An arginine on a target helix stands out at this site, ringed by the antibody's aromatic side chains and paired with a glutamate. The target is a PPOX class F420-dependent oxidoreductase from Actinomycetota, and the binder is an antibody Fv. All structures and binding effects here are computed, not measured.

Target sequence: MPSIDTDIATLSRSRYAVLRTYRRDGSPVDTPIWFVIEGRTALFRTKIGPKTRRLQARGDVQLTACDHRGTPQGAAVPGRARMLSGDEAQHGNTTLHRRYGWQWNIVPLLKIPGVTNVHRELPLREKLRRARHRGLWPDSAIVAVDL

Starting design: VH: QVQLQQSGAELVKPGASVKLSCKASGYTFTDYFMYWVKQRPGQGLEWIGEIYPFNGSTNFNEKFKSKATLTVDKSSSTAYMQLSSLTSEDSAVYYCTRHAASRYWGQGTLVTVSA VL: DIQMTQSPASLSVSVGETVTITCRASENIGDELAWYQQKQGKSPQLLVYAADNLADGVPSRFSGSGSGTQYSLKINSLQSEDFGSYYCQHYLILPFTFGGGTKLEIK

Modelled complex:
């Protein structure tokens, strides 16, 4: 029987995961995320949209660590997602910014399966402007997954 | 609680300059862009420009680039906009607001340019 | 610059009616669109961000929709407190321009 600590250790060695969320009918939707582990909690930032709507409707999720190409690196770990607000969201954003800093600026240039965003098409000046901003963008959310 | 408190109304003569202030509280001032917006009486909203208090960098709507100067004082968490060479076209309410899709707006400062 | 074309410019309606206001962007803005309500003499107040997300405290009779270059704000079952002016704004690429506004008046 694998321990939760072993599964969390596997996640902690990875920067990438596939997040499994569920539609109301129970069908799964897999999306890639960049995350950081803080104790037994995974934190990630995502654009508000279909993923966040699914999480608000249904908080049970699975995380599967993967490499930068999306290849699984461990077993799926069940978790409970919650949307952060206020001071928790600010802390989560700071934690992710500390971990990923300039890397957030290059995420749109990485080959991550299933990742596309408007930022790849922005002029360089606008990309740099967004990259320097420390605050949480209005259409971004910080999600905590309790494992 | 986030608040943006703007300076009081200004009555000024054509050709003069005026400096408007916007004091921020309830959040980390240096983390968010501060935007300025113009609204003439009975008219719509125009985006003037922004300043990033962390490093003082600015970007302007080209229409306002020669009209407005944006600065900050980090120690007082206050943003400033100076409007120069005032004309009747500058008579408006000016708002400060934080970050795009702005949840937090100052109450506005009325500037009246009158001979 | 991205131009935002908002229509109608004004609308005269009765309490209880359903209203739709539209906003067209000159370029794809990737759902980076906000809607504001402004009552006379007051600062604008955020209603919708990211095209279809209600700001905290906004009644569910408001909804945003659209994608690409075409966006709408819908107000179901209008209430007396909903009269005022409405603006869209994009926030994709500077400058973050506003639509021309829609004045919503009592019939």
């Amino acid at each position: 029987m694998p321990s939760i600590d072993t599964d969390i250790a596997t996640l902690s060695r990875s920067r990438y995961a596939v997040l499994r969320t569920y539609r109301r009918d129970g069908s799964p939707v897999d999306t890639p995320i960049w995350f950081v582990i803080e104790g037994r909690t995974a934190l990630f930032r995502t654009k508000i949209g279909p993923k966040t709507r699914r999480l608000q409707a249904r908080g049970d999720v699975q995380l599967t660590a993967c490499d930068h190409r999306g290849t699984p690196q461990g077993a799926a770990v069940p978790g409970r997602a919650r949307m952060l607000s206020g001071d928790e969201a600010q802390h989560g954003n700071t934690t992710l910014h500390r971990r990923y800093g300039w890397q957030w600026n290059i995420v749109p240039l990485l080959k991550i399966p299933g990742v596309t965003n408007v930022h790849r098409e922005l002029p360089l000046r606008e990309k740099l402007r967004r990259a320097r901003h420390r605050g949480l963008w209005p259409d971004s959310a910080i999600v905590a997954v309790d494992l | 609680q986030v608040q943006l408190q703007q300076s009081g109304a200004e009555l000024v003569k054509p050709g003069a300059s005026v400096k408007l202030s916007c004091k921020a509280s309830g959040y980390t001032f240096t983390d968010y862009f501060m935007y300025w917006v113009k609204q003439r009486p009975g008219q719509g909203l125009e985006w003037i420009g922004e300043i990033y208090p962390f490093n003082g960098s600015t970007n302007f709507n080209e229409k306002f680039k020669s009209k407005a100067t944006l600065t900050v004082d980090k120690s007082s968490s206050t943003a400033y906009m100076q409007l120069s060479s005032l004309t009747s076209e500058d008579s408006a309410v000016y708002y400060c607001t934080r970050h795009a899709a702005s949840r937090y707006w100052g109450q506005g400062t009325l500037v009246t340019v009158s001979a | 610059d991205i131009q935002m074309t908002q229509s109608p410019a004004s609308l005269s309606v009765s309490v209880g009616e359903t209203v739709t206001i539209t906003c067209r962007a000159s370029e794809n803005i990737g759902d980076e669109l906000a809607w504001y309500q402004q009552k006379q003499g007051k600062s604008p107040q955020l209603l919708v961000y990211a095209a279809d997300n209600l700001a905290d405290g906004v009644p569910s009779r408001f909804s945003g929709s659209g994608s690409g270059t075409q966006y709408s704000l819908k107000i179901n079952s209008l209430q007396s407190e909903d009269f005022g002016s409405y603006y869209c704004q994009h926030y994709l690429i500077l400058p973050f321009t506003f639509g021309g506004g829609t004045k919503l008046e009592i019939k």

Binder residues carry HC (heavy chain) or LC (light chain), target residues have no prefix, and numbering is sequential along each chain. The arginine is R129 and its partner is HC E50. Nearby, the HC covers the loop from H133 to P138, while the LC reaches I48, R130 and D139. Each variant is built on the current lead and compared with it.

## Variant 1

HC F33H with LC N53W is predicted to favor binding and becomes the current lead. HC H33 adds a hydrogen bond to H133. Where LC N53 meets only I48, tryptophan also covers T52, R53, Q56 and M83. Either the polar bond or the broader burial could explain the gain.

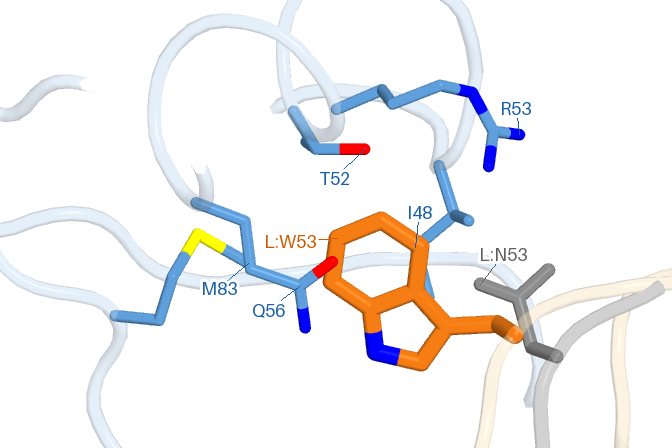
LC N53W beside I48, T52, R53, Q56 and M83, with the old side chain gray, the new one orange and target residues blue. Dashes in these pictures mark polar contacts in a single prediction; the description keeps to bonds found in a majority of the models.

## Variant 2

The HC Y32F, LC A50R and LC D52N variant is one to drop, with worse predicted binding. Without its hydroxyl, HC F32 loses hydrogen bonds to Q90 and the L136 backbone. LC N52 gives up a salt bridge to R53, and LC R50 reaches D139 but brings positive charge near K47.

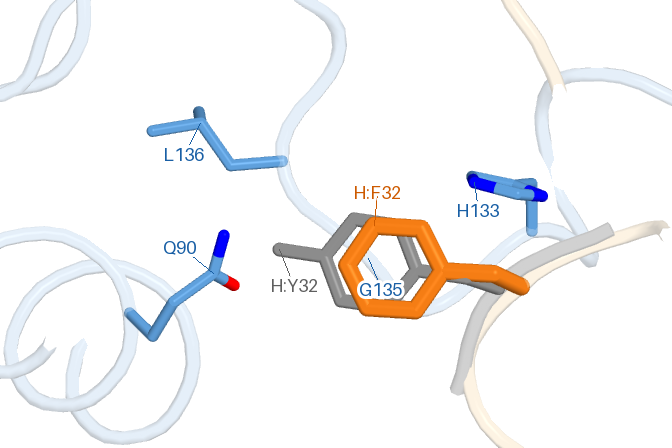
HC Y32F with Q90, H133, G135 and L136.

## Variant 3

Modelling HC Y52Q with LC E32T suggests far poorer binding. The complex cannot be placed reliably, so the new contacts are unknown. In the current lead, HC Y52 hydrogen-bonds to the R132 and R134 backbones and LC E32 pairs with R130, roles that shorter side chains may not fill.

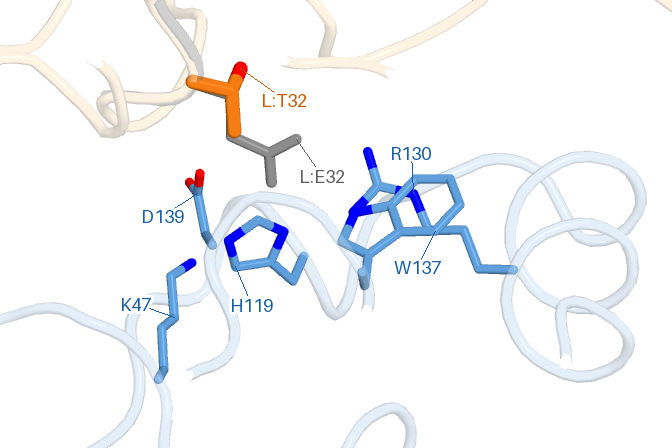
LC E32T laid onto the earlier pose, near H119, R130 and D139.

## Variant 4

With HC F54W and HC A100F, the modelled grip is about as tight as before, and neither swap is kept. HC W54 rests against R134 as phenylalanine does. HC F100 adds contact with W137 and P138, perhaps offset by LC Y91 losing its hold on P138 and its hydrogen bond to D139.

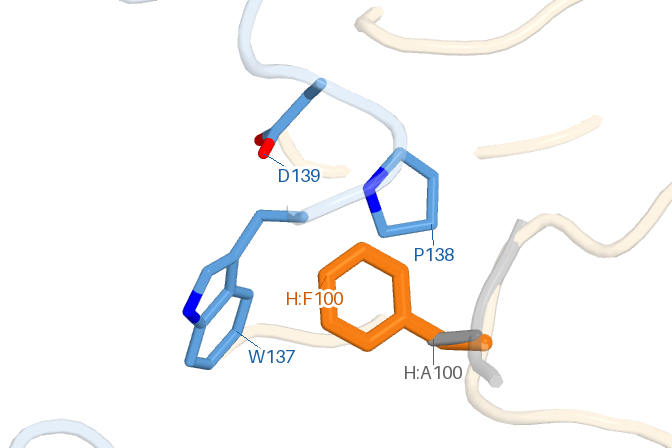
HC A100F with W137, P138 and D139.

## Variant 5

If HC H33T, LC A50Y and LC Y91N are made, binding is likely to be far poorer. No dependable pose emerges. The swaps remove rings that engage H133, P138 and D139 and add bulk beside I48, but their effects cannot be separated.

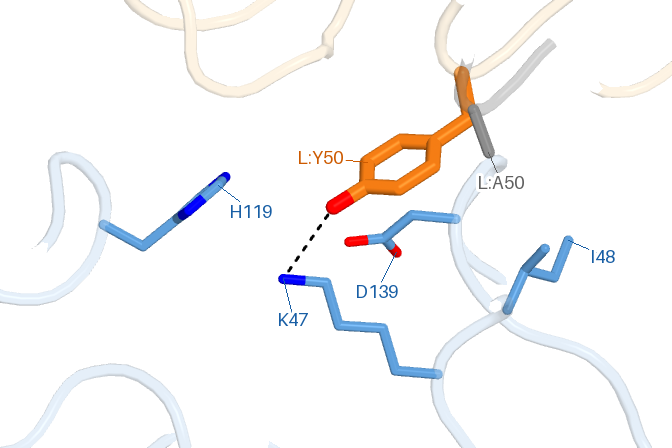
LC A50Y with K47, I48, H119 and D139.

## Variant 6

The computed effect of HC Y52F, HC H99R and LC L94F is strongly unfavorable. HC F52 keeps its packing but lacks the hydroxyl that bonds to the target backbone. HC R99 trades contact with H133 and W137 for a hydrogen bond to the L136 backbone, and LC F94 meets R125 instead of R129.

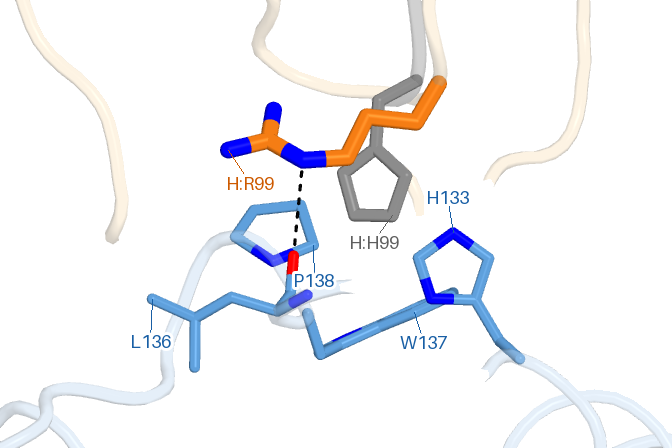
HC H99R with H133, L136, W137 and P138.

## Variant 7

The HC N59D and HC H99Q variant is a keeper, predicted to bind better, and becomes the current lead. HC D59 turns a hydrogen bond with R125 into a salt bridge, plausibly suiting this arginine-rich helix. HC Q99 keeps P138 but loses H133 and W137 here, so its contacts show no obvious benefit.

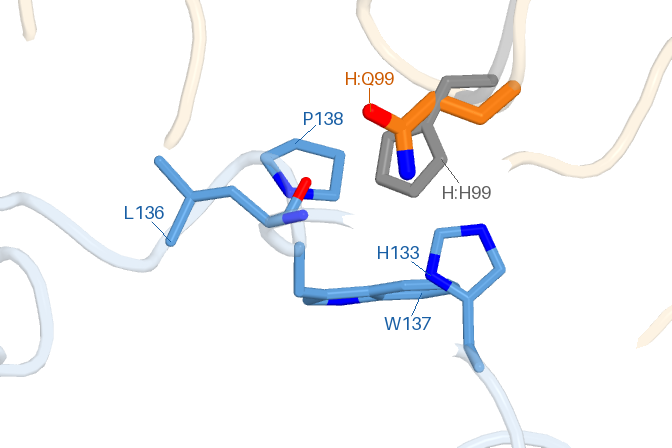
HC H99Q with H133, L136, W137 and P138.

## Variant 8

Modelling HC T58P, LC D52E and LC L92D suggests much poorer binding, with no trustworthy pose. LC L92 normally lies against V118 and L122, a greasy patch where a carboxylate is probably costly. The proline could also strain its loop, and the longer acid could misalign with R53.

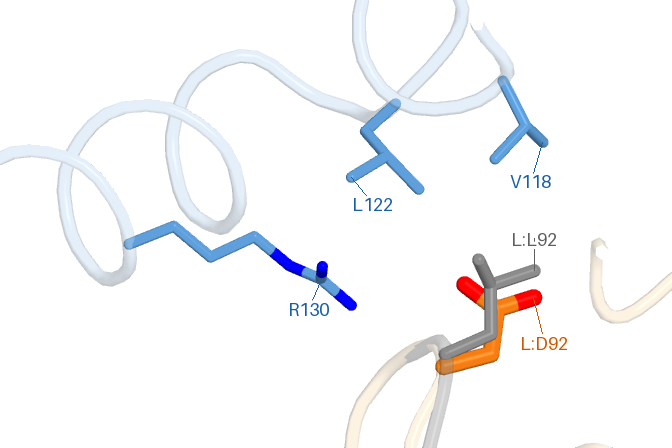
LC L92D laid onto the earlier pose, near V118, L122 and R130.

## Variant 9

With LC Y49H, LC A50K and LC I93L, the predicted grip is tighter, and all three enter the current lead. LC H49 replaces simple packing against P138 with hydrogen bonds to its backbone and to D139. LC K50 keeps I48 and reaches D139, where positive charge may help. LC L93 adds E126 to its contacts with L122 and P123.

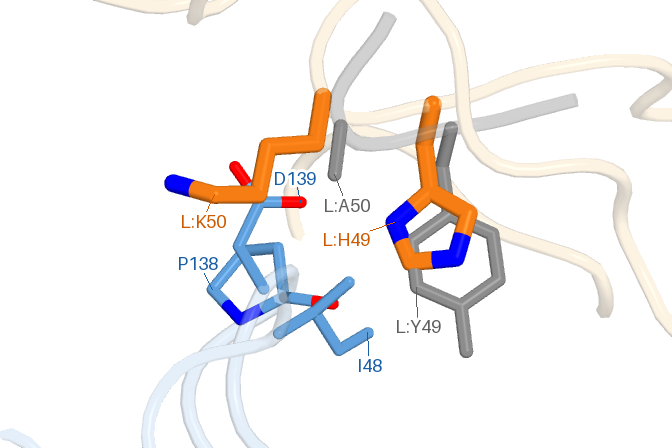
LC A50K and LC Y49H with I48, P138 and D139.

## Variant 10

If HC D31H and HC Y32Q are made, binding is expected to be far poorer. HC H31 loses the salt bridge and a backbone hydrogen bond to R134. HC Q32 only grazes H133, G135 and L136, where tyrosine lies snugly and bonds to the backbone.

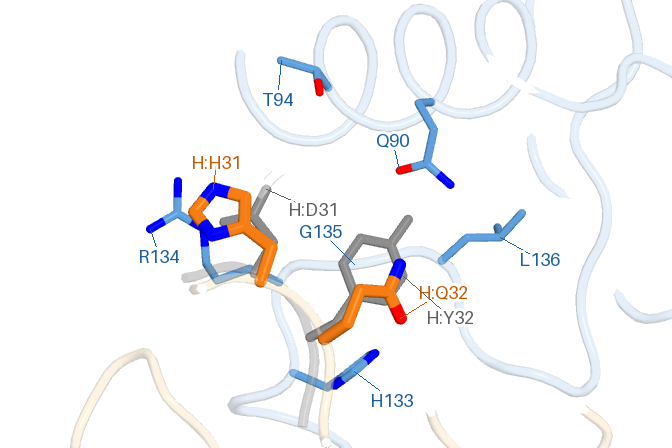
HC D31H and HC Y32Q with Q90, H133, R134, G135 and L136.

## Variant 11

LC G30L with LC Y91Q is computed to be strongly unfavorable for binding. The pose is too uncertain to read. LC G30 hardly meets the target in the current lead, whereas LC Y91 leans on and hydrogen-bonds to D139, so losing the tyrosine is a plausible cause.

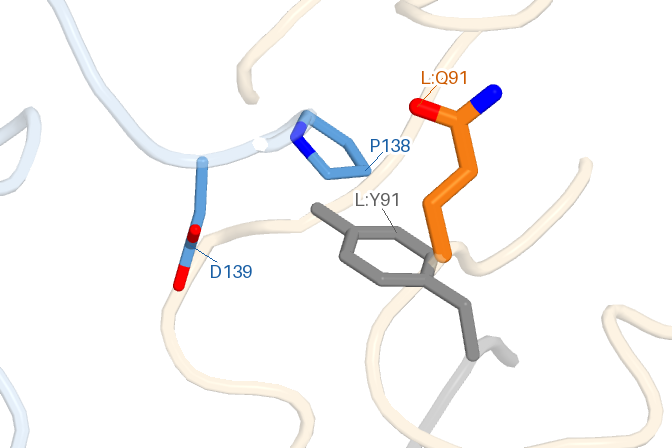
LC Y91Q with P138 and D139.

## Variant 12

The LC G30A, LC W53F and LC L92Q variant is dropped, with far worse predicted binding. The smaller LC F53 ring retains only I48 and Q56. LC Q92 keeps its backbone bond to R130 but leaves V118 and L122 for R120, and LC A30 finds no stable partner. Lost packing may explain the decline.

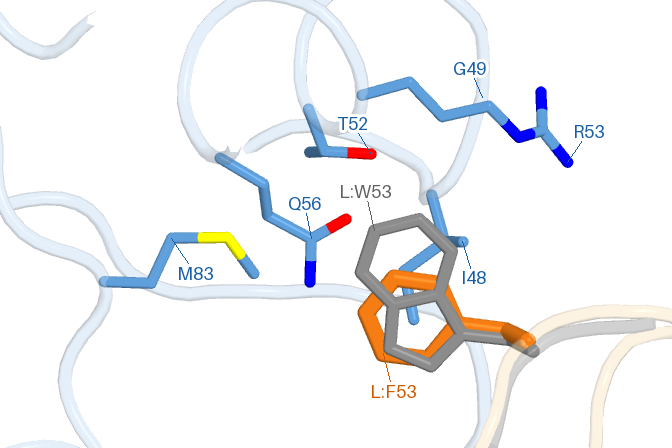
LC W53F with I48, T52, R53, Q56 and M83.

## Variant 13

Modelling HC Y32H with LC K50Q suggests far poorer binding. HC H32 still meets H133 and G135 but loses L136, including the backbone hydrogen bond. LC Q50 keeps the same neighbors as lysine while offering no positive charge to D139.

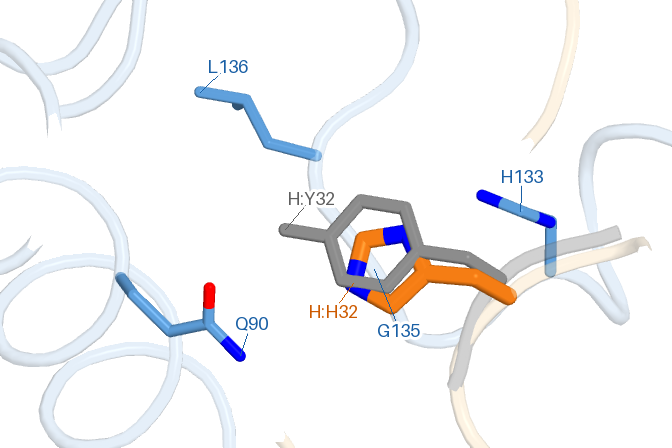
HC Y32H with Q90, H133, G135 and L136.

## Variant 14

With HC D31W and LC F96W, the predicted grip is much looser, and the binder has no reliable placement. HC W31 cannot form aspartate's salt bridge with R134, and LC W96 may be too large for the space phenylalanine fills beside R129.

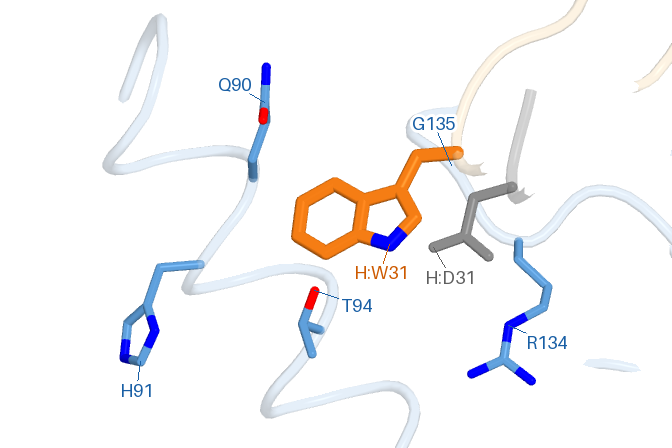
HC D31W with Q90, H91, T94, R134 and G135.

## Variant 15

If LC G30L and LC D56T are made, binding is likely to be poorer. LC L30 gains contact with V118, while LC T56 loses a faint touch on S85. The cost may be indirect, since hydrogen bonds from HC G26 to Q90 and from LC E32 to H119 disappear.

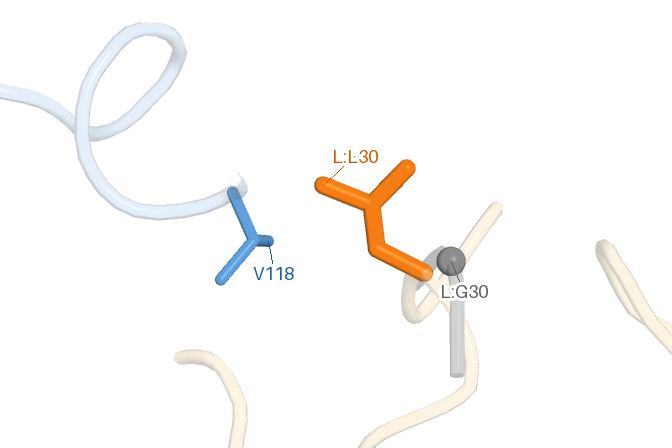
LC G30L with V118.

## Variant 16

The predicted effect of HC Y27N with LC Y91N is strongly unfavorable. Neither asparagine holds a lasting contact, and the binder shifts. HC Y27 only brushes Q90 beforehand, but LC Y91 bonds to R130 and D139, making it the likelier loss.

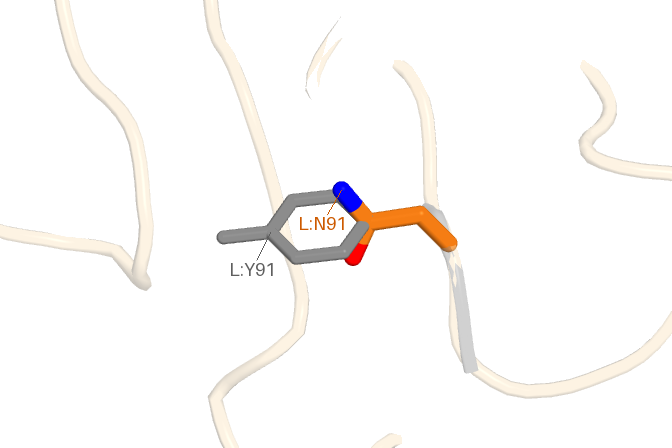
LC Y91N with the old binder laid onto the new pose and no target residue close enough to draw.

## Variant 17

The HC D31Q, HC T58Q and LC L93I variant is one to drop, as it is predicted to bind worse. HC Q31 preserves the backbone hydrogen bonds but not the R134 salt bridge. LC I93 retreats from P123 and E126, and HC Q58 loses a marginal contact with R125.

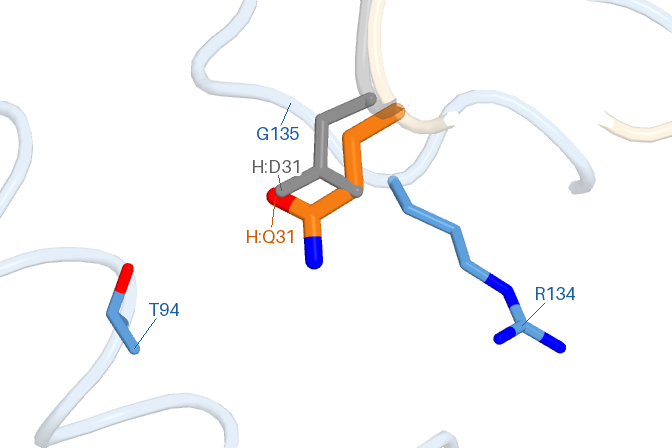
HC D31Q with T94, R134 and G135.

## The final design

Variant 9 is the best overall, with far better predicted binding than the start and a confidently modelled interface. It carries HC F33H, HC N59D, HC H99Q, LC Y49H, LC A50K, LC N53W and LC I93L. In this model, HC Q99 also hydrogen-bonds to H133 and the L136 backbone.

Final sequence: VH: QVQLQQSGAELVKPGASVKLSCKASGYTFTDYHMYWVKQRPGQGLEWIGEIYPFNGSTDFNEKFKSKATLTVDKSSSTAYMQLSSLTSEDSAVYYCTRQAASRYWGQGTLVTVSA VL: DIQMTQSPASLSVSVGETVTITCRASENIGDELAWYQQKQGKSPQLLVHKADWLADGVPSRFSGSGSGTQYSLKINSLQSEDFGSYYCQHYLLLPFTFGGGTKLEIK

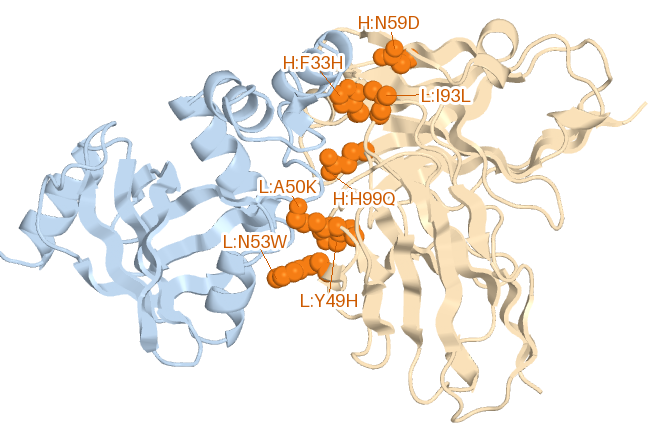
The final complex, with the target pale blue, the binder pale orange and side chains that differ from the start as orange spheres.

## What this target wants

Every variant combines swaps, so preferences at single positions are inferences. The predictions favor acids facing the target's arginines: HC D31 at R134, HC E50 at R129, HC D59 at R125, LC E32 at R130 and LC D52 at R53.

Along the loop from H133 to D139, they favor rings that also hydrogen-bond, namely HC Y32, HC H33, HC Y52, LC H49 and LC Y91, supported by polar HC Q99 and positive LC K50. They also favor a broad aromatic, LC W53, over I48 and M83, and the leucines LC L92 and LC L93 around L122.

The predictions argue against replacing the interface tyrosines HC Y32, HC Y52 and LC Y91, neutralizing the paired acids, or exchanging LC L92 for a polar residue. Added bulk at HC F54, HC A100 or LC G30 brings no predicted gain in the combinations tried.